# Shaping a minibinder against D-alanine–D-alanine ligase

A tryptophan on a target helix sits at the heart of this site on D-alanine–D-alanine ligase from an Aerophobetes bacterium. A 66-residue minibinder covers it and the surrounding surface with its first and third helices and its N-terminal loop.

Target sequence: MKEKICVLKGGISPEREISLKSGEAVERGLREAGYKTFSLDSRDRNFFDQLVEERPDVVFIALHGTYGEDGTIQGWLELAGITYTGSGVLASALAMDKANSRRILISEGILFPRFRVVERGREDGISLKFPLPWVVKPVRGGSTLGVSLVKEEGKLREALKEAFRYDGSCAIIEEYIRGREITVGIIDDPEPKVLPIIEILSKNELYDYKAKYTDGFCEFVVPASLKKNEYLKVEEMALRVYRALGCRDFARIDMIVKDGEPYLLEVNTIPGMTEKSLLPRAAQAKGISFASLVEKIVKAALRRKEERKNKMKR

Starting binder: SDFFDDFPSEEDVAAAFAVLLANLKNNGASGEDLEKFRDLAKKGKLREAYELVKKIFEEVIERAQS

In silico complex, binder last:
Amino acid sequence: MKEKICVLKGGISPEREISLKSGEAVERGLREAGYKTFSLDSRDRNFFDQLVEERPDVVFIALHGTYGEDGTIQGWLELAGITYTGSGVLASALAMDKANSRRILISEGILFPRFRVVERGREDGISLKFPLPWVVKPVRGGSTLGVSLVKEEGKLREALKEAFRYDGSCAIIEEYIRGREITVGIIDDPEPKVLPIIEILSKNELYDYKAKYTDGFCEFVVPASLKKNEYLKVEEMALRVYRALGCRDFARIDMIVKDGEPYLLEVNTIPGMTEKSLLPRAAQAKGISFASLVEKIVKAALRRKEERKNKMKR
Amino acid sequence: SDFFDDFPSEEDVAAAFAVLLANLKNNGASGEDLEKFRDLAKKGKLREAYELVKKIFEEVIERAQS
């Protein structure tokens, strides 16, 4: 009889609704793979007590955004001695923090859009070394929340105010890179494997940035129609980022390719996990069913649990 | 409310304390709670730190829903 899995979903972040859908899909996939599966919503105040009472073998974290993807729930589960799926405490916190992850990744030769970090209360006198348009986004948070495309300098303050709604202390101002938007899924099976690259095509050219972040405005090409050398360069960069941040089990890495060079946008340690989400689509293009995908993620966590158990038996 | 048998490594526990302290502060935990958490982390009191985080998180949940 296979292990008992708790799918942790919902929560209180702005990405709650997508998290609920991800958790429901994961729960179905794990049951199809033969696991005893139940779910808890981390918004329910008794979920802590229910988690302890049910005593699952693994917690599959299907939470997106703040609290669930930033090291908070991970740190708390570590204190409780509960095995969970996905990146650990430090990797989750780093990946969520665009400013600190970029500081670390510069030493690895990773390219980014030119950018400036702006602290709340220090918005005056900003001088940027790159031209309009600008993308303004929160340092911590989901890729679409609080994001503004700024086409004229007079709109910058409004965009920063919007970003600060989702990260009360820091925002990033980036140059807008016009290029081919791609996303790269990685899963451990048991070693990191790059899934087929997905190219994201926006239908709204003039306001492409917001359209890219709204379901229904995009088409997906799997595998991406990159030149062979560009495709290999993207794969290599994705693995380098994944390893440098200390990611594990799975992640999805967003990039733009311009003039043959990949530029890192962000790292998602708990990407969307509905059957139509990008990482599952990439897996399916490789012949990995959704049930097999979520099982591989659970097995990675189980290997870690077994390694910890063996070390403690001394 | 017993803890599970899957004790993390010493390194993972240290990361948990550091990251939780920063994240709880960013999400509006009181100065009193942060000082208490810092003290429990220094002393390595895992169960008490876990219970404090639970209380703080439940408070955050209530504020977000009101």

All structures and binding outcomes here are computed, and only experiments could confirm them. Each variant makes one or more swaps in the working design, the best binder so far.

## 1. A15L

Binder A15, in helix 1, touches target V89. Could A15L give the binder a tighter hold?

Result: No, a far looser predicted hold. Leucine meets target L90 instead, and binder D6 loses its backbone hydrogen bond to target G81. The side chain may be too long to fit without shifting the binder.

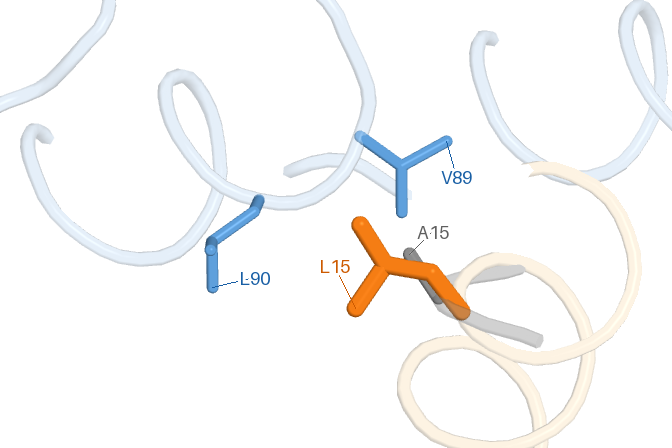
A15L beside target V89 and L90, with the old side chain gray, the new one orange and target residues blue. The close-ups each come from a single predicted structure, whose polar contacts are dashed; some don't hold up in repeat predictions, and the text doesn't count them.

## 2. V53L+K54E

In helix 3, binder V53 touches target W76, while K54 lies against target F48 and W76 and forms a salt bridge with D49. Does V53L+K54E leave binding better or worse?

Result: Far worse, by prediction, with no reliable bound structure. Glutamate may repel target D49, but leucine could share the blame.

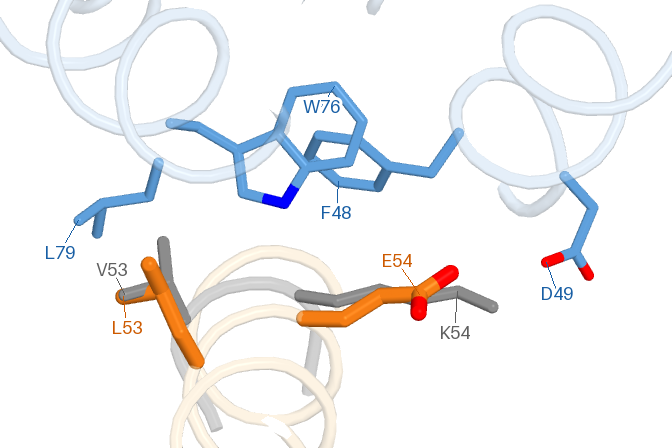
V53L+K54E with target F48, D49, W76 and L79.

## 3. E58D

Binder E58, in helix 3, only grazes target R45 and F48. Which direction does binding move with E58D?

Result: Sharply downward in the prediction. The binder cannot be placed with confidence. Aspartate may fall short of target R45, though such light contacts hardly explain the size of the loss.

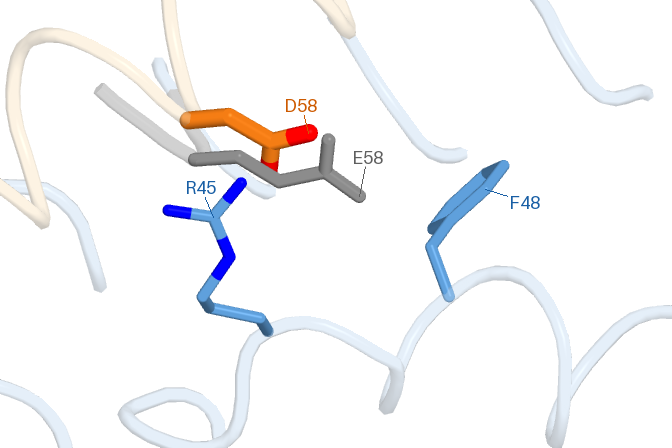
E58D near target R45 and F48.

## 4. A16M+Y50W

Binder A16, in helix 1, meets target G75 and L79, and binder Y50, in helix 3, meets target W76 and A80. Does A16M+Y50W make a better binder?

Result: No, it is predicted to be much the same, and neither swap is kept. Methionine reaches target E78 and V89, and tryptophan adds target V52 and L79. Binder D6 loses its hydrogen bonds, perhaps offsetting these gains.

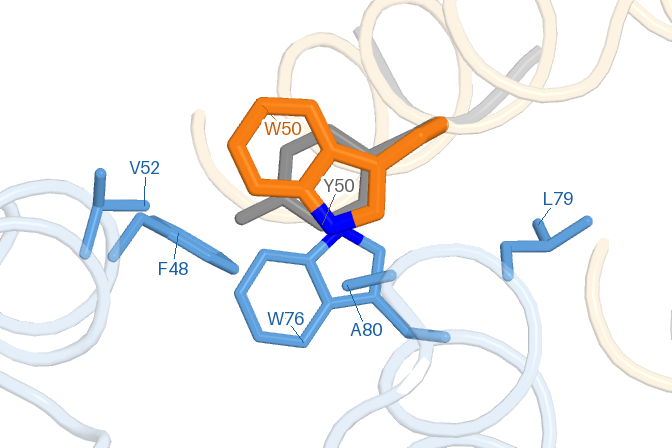
Y50W among target F48, V52, W76, L79 and A80.

## 5. Q65E

Binder Q65, at the end of helix 3, rests against target R43. Does the Q65E variant bind more tightly than the working design?

Result: No, it is expected to bind less tightly. Despite its complementary charge, glutamate only brushes target R43, apparently giving up packing without gaining a salt bridge.

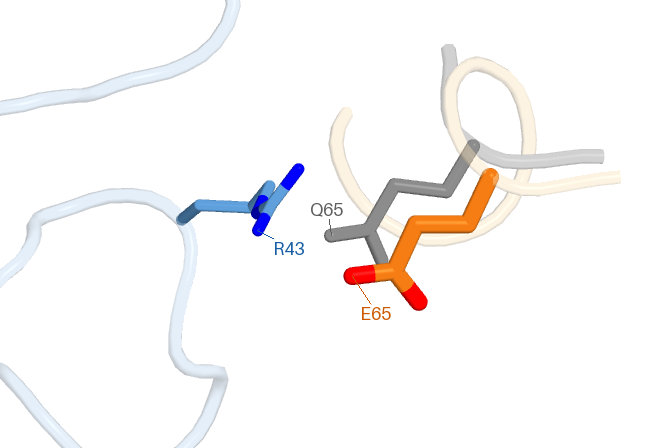
Q65E beside target R43.

## 6. F7D+E62D

Binder F7, in the loop, touches target M312, and binder E62, in helix 3, forms a salt bridge with target R45. Could F7D+E62D tighten the hold?

Result: Yes, the modelled hold is tighter, and both swaps enter the working design. Each aspartate keeps its predecessor's partner, while binder F3 leaves target A80 and binder D6 loses its hydrogen bonds. The contacts do not explain the gain, and neither swap can be credited alone.

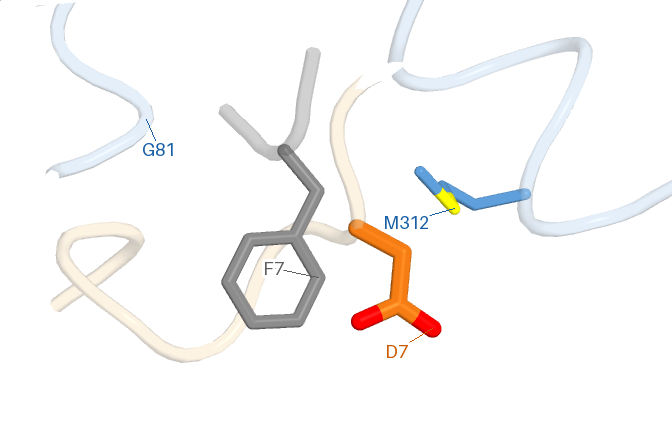
F7D with target G81 and M312.

## 7. A64L

Binder A64, late in helix 3, touches target I12. Does A64L leave binding better or worse?

Result: Predicted binding is worse. Leucine still meets target I12, but binder A15 loses target V89, and binder Q65 loses a hydrogen bond to the target R43 backbone. Leucine's shape may nudge the binder out of position.

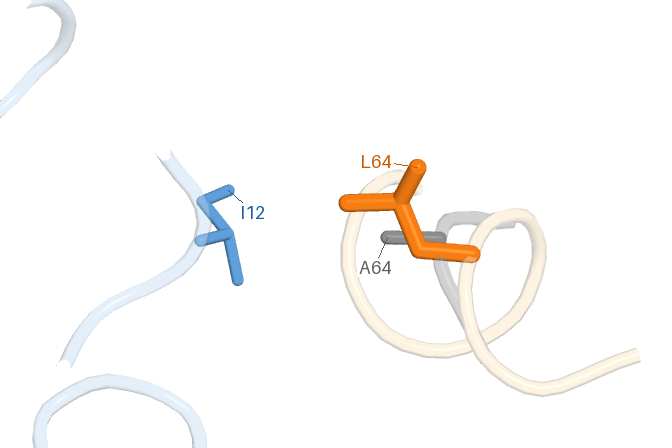
A64L beside target I12.

## 8. F57Y

Binder F57, in helix 3, nestles against target F48, Y67 and T72. Which way does binding move with F57Y?

Result: Upward in the prediction, so F57Y joins the working design. Tyrosine contacts target I12, F47, F48, Y67 and W76, and hydrogen-bonds to the S42 backbone. Its hydroxyl probably adds a polar anchor while the ring preserves aromatic packing. Binder D2 also gains a salt bridge with target R55.

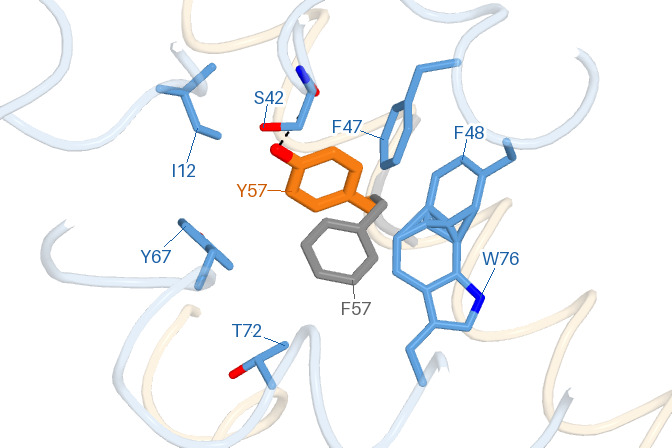
F57Y among target I12, S42, F47, F48, Y67, T72 and W76.

## 9. L46N

Binder L46, in helix 3, just brushes target L79. Does L46N make a better binder?

Result: No, computed binding is about equal, and leucine stays. Asparagine sits against target L79, while binder F4 replaces F3 against target R55 and P56. Position 46 seems peripheral enough to tolerate a polar side chain.

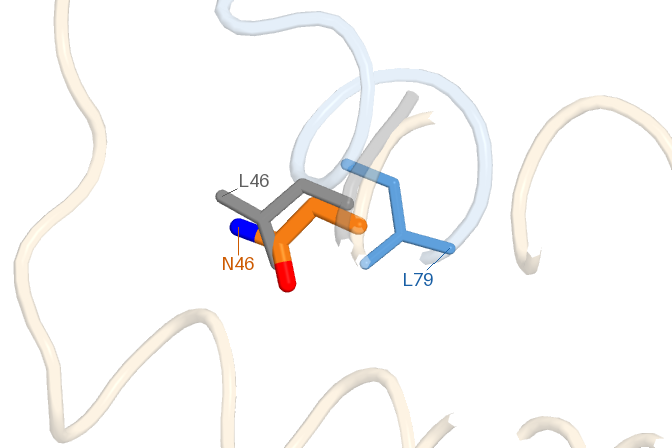
L46N near target L79.

## 10. I61S

Binder I61, in helix 3, lies against target R43 and R45. Does the I61S variant bind more tightly than the working design?

Result: No, far less tightly, as modelled. Serine touches target I12 instead, and binder F4 and Y50 lose hydrogen bonds to the target. Arginine's hydrocarbon stem offers a packing surface that serine is probably too small and polar to cover.

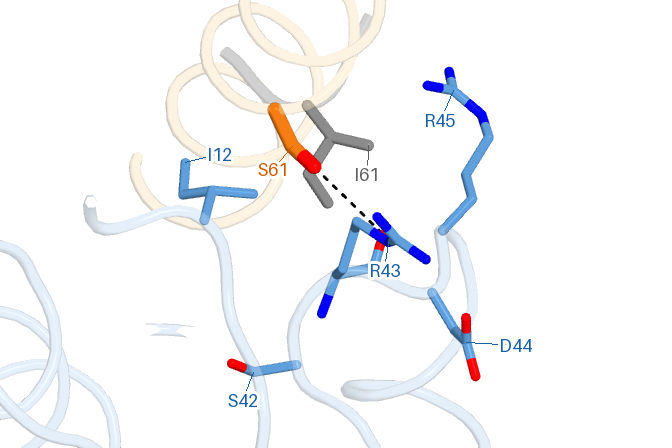
I61S with target I12, S42, R43, D44 and R45.

## 11. L20Y

Binder L20, in helix 1, fits against target T72, G75 and L79. Could L20Y give a tighter hold?

Result: No, the predicted hold is far looser. No dependable binding arrangement emerges. Glycine lets a neighboring helix approach closely, and the space over target G75 may be too tight for tyrosine.

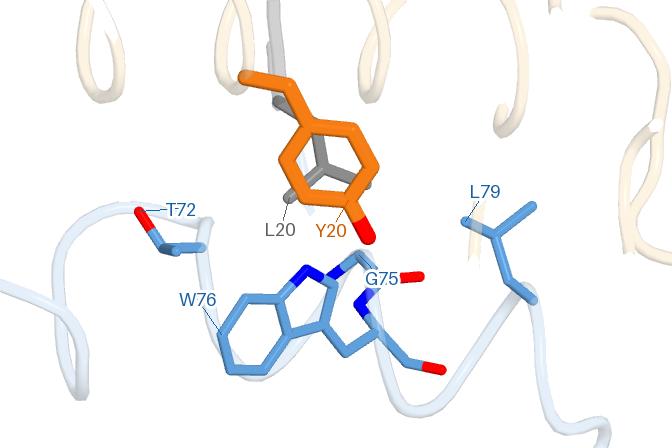
L20Y with target T72, G75, W76 and L79.

## 12. V19N+N23T

In helix 1, binder V19 contacts target G71, V89 and A93, while binder N23 hydrogen-bonds to target T72 and the D70 backbone. Does V19N+N23T leave binding better or worse?

Result: Computed binding is far worse. The new asparagine touches target V89 and L90. Threonine meets target D70, G71 and T72 without the former hydrogen bonds, although binder N27 gains similar ones. Polarity in a hydrophobic patch, the altered bonding or both may be responsible.

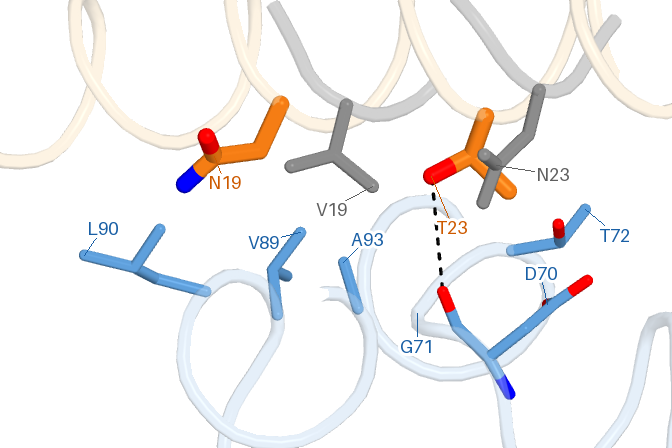
V19N+N23T with target D70, G71, T72, V89, L90 and A93.

## 13. L20S+Y50R

Binder L20 touches target T72, G75 and L79. Binder Y50 covers target F48, W76, L79 and A80, with a backbone hydrogen bond to W76. Which direction does binding move with L20S+Y50R?

Result: Predicted binding falls steeply. Serine only skims target G75, while arginine keeps the hydrogen bond but loses target F48. Reduced hydrophobic packing is the likely cause, though the swaps cannot be judged separately.

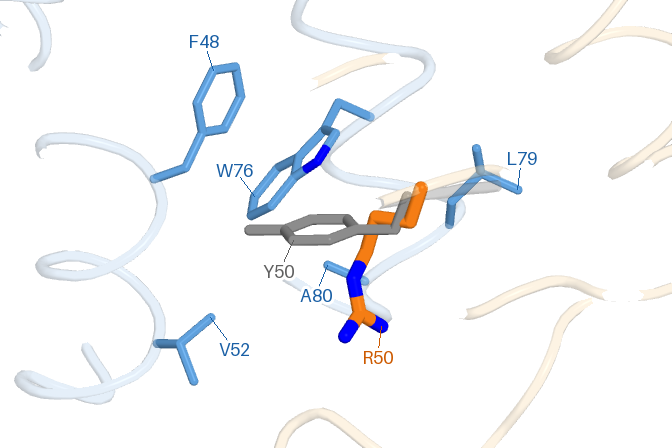
Y50R among target F48, V52, W76, L79 and A80.

## 14. D12F

Binder D12, in helix 1, sits near target E78, another negative charge. Does D12F make a better binder?

Result: No, a far worse one is predicted, with no trustworthy placement on the target. Removing a repulsion would ordinarily help, so the contacts leave this unexplained. Aspartate might stabilize the beginning of its helix.

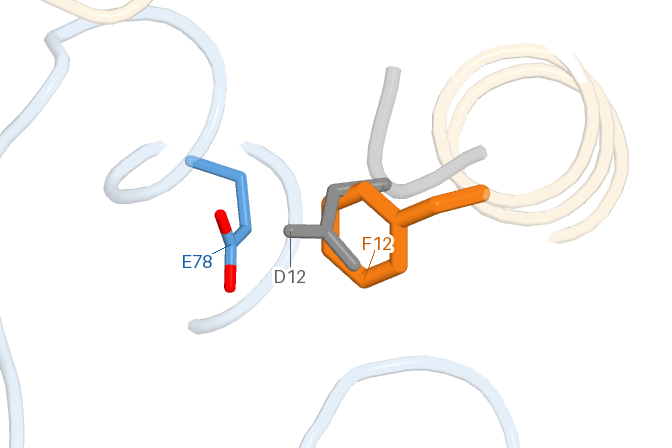
D12F near target E78.

## 15. A64I

Binder A64 now makes only glancing contact with target I12. Does the A64I variant bind more tightly than the working design?

Result: No, about as tightly in the prediction, so alanine stays. Isoleucine settles against target I12, but binder V60 loses target Y67. As with leucine, extra bulk here seems to cost contact elsewhere.

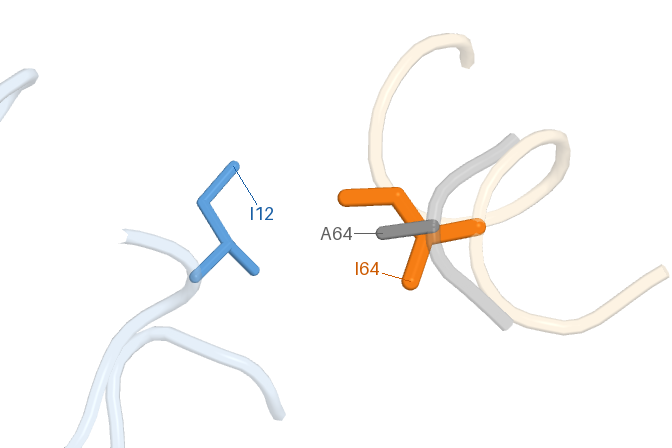
A64I beside target I12.

## 16. A15V

Binder A15 now rests against target L90. Could A15V tighten the hold?

Result: No, the expected hold stays similar, and the swap is not kept. Valine touches both target V89 and L90. It may fit where the longer leucine struggles, although the two are tested in different working designs.

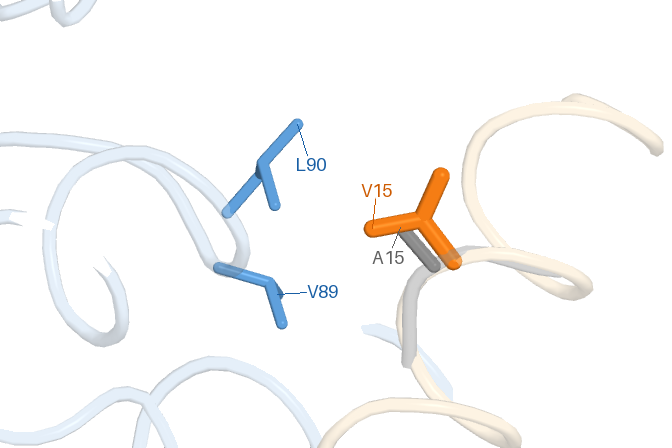
A15V beside target V89 and L90.

## The final design

The best design overall carries F7D+F57Y+E62D and is predicted to bind far better than the start, with a confidently modelled interface.

Final binder: SDFFDDDPSEEDVAAAFAVLLANLKNNGASGEDLEKFRDLAKKGKLREAYELVKKIYEEVIDRAQS

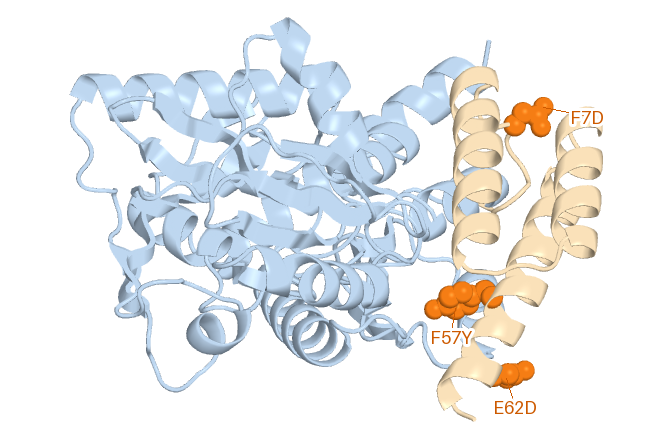
The whole final complex, with the target pale blue, the binder pale orange and side chains that differ from the start as orange spheres.

## What this target wants

On binder helix 3, the predictions favor aromatic and hydrophobic packing around target F48 and W76, supplied by binder Y50, V53, Y57 and the stem of K54. Tyrosine at 57, which also bonds to the target S42 backbone, is the only swap shown to help on its own. Binder I61 provides hydrophobic bulk against target R43 and R45. Complementary charges border this patch: binder K54 pairs with target D49, and binder E58 and D62 with target R45.

On helix 1, the predictions favor a close fit: alanine or valine at 15, valine at 19, leucine at 20 over target G75, and a hydrogen-bonding asparagine at 23. In the loop, binder F3 and F4 cover target V52, A80 and I82, and aspartate at 7 is supported only together with aspartate at 62.

The predictions argue against leucine at binder positions 15 and 64, aromatic rings at 12 and 20, a shorter acid at 58, serine at 61 and glutamate at 65. Paired swaps also suggest caution with polar residues at 19 and 20 and with charge reversal at 54.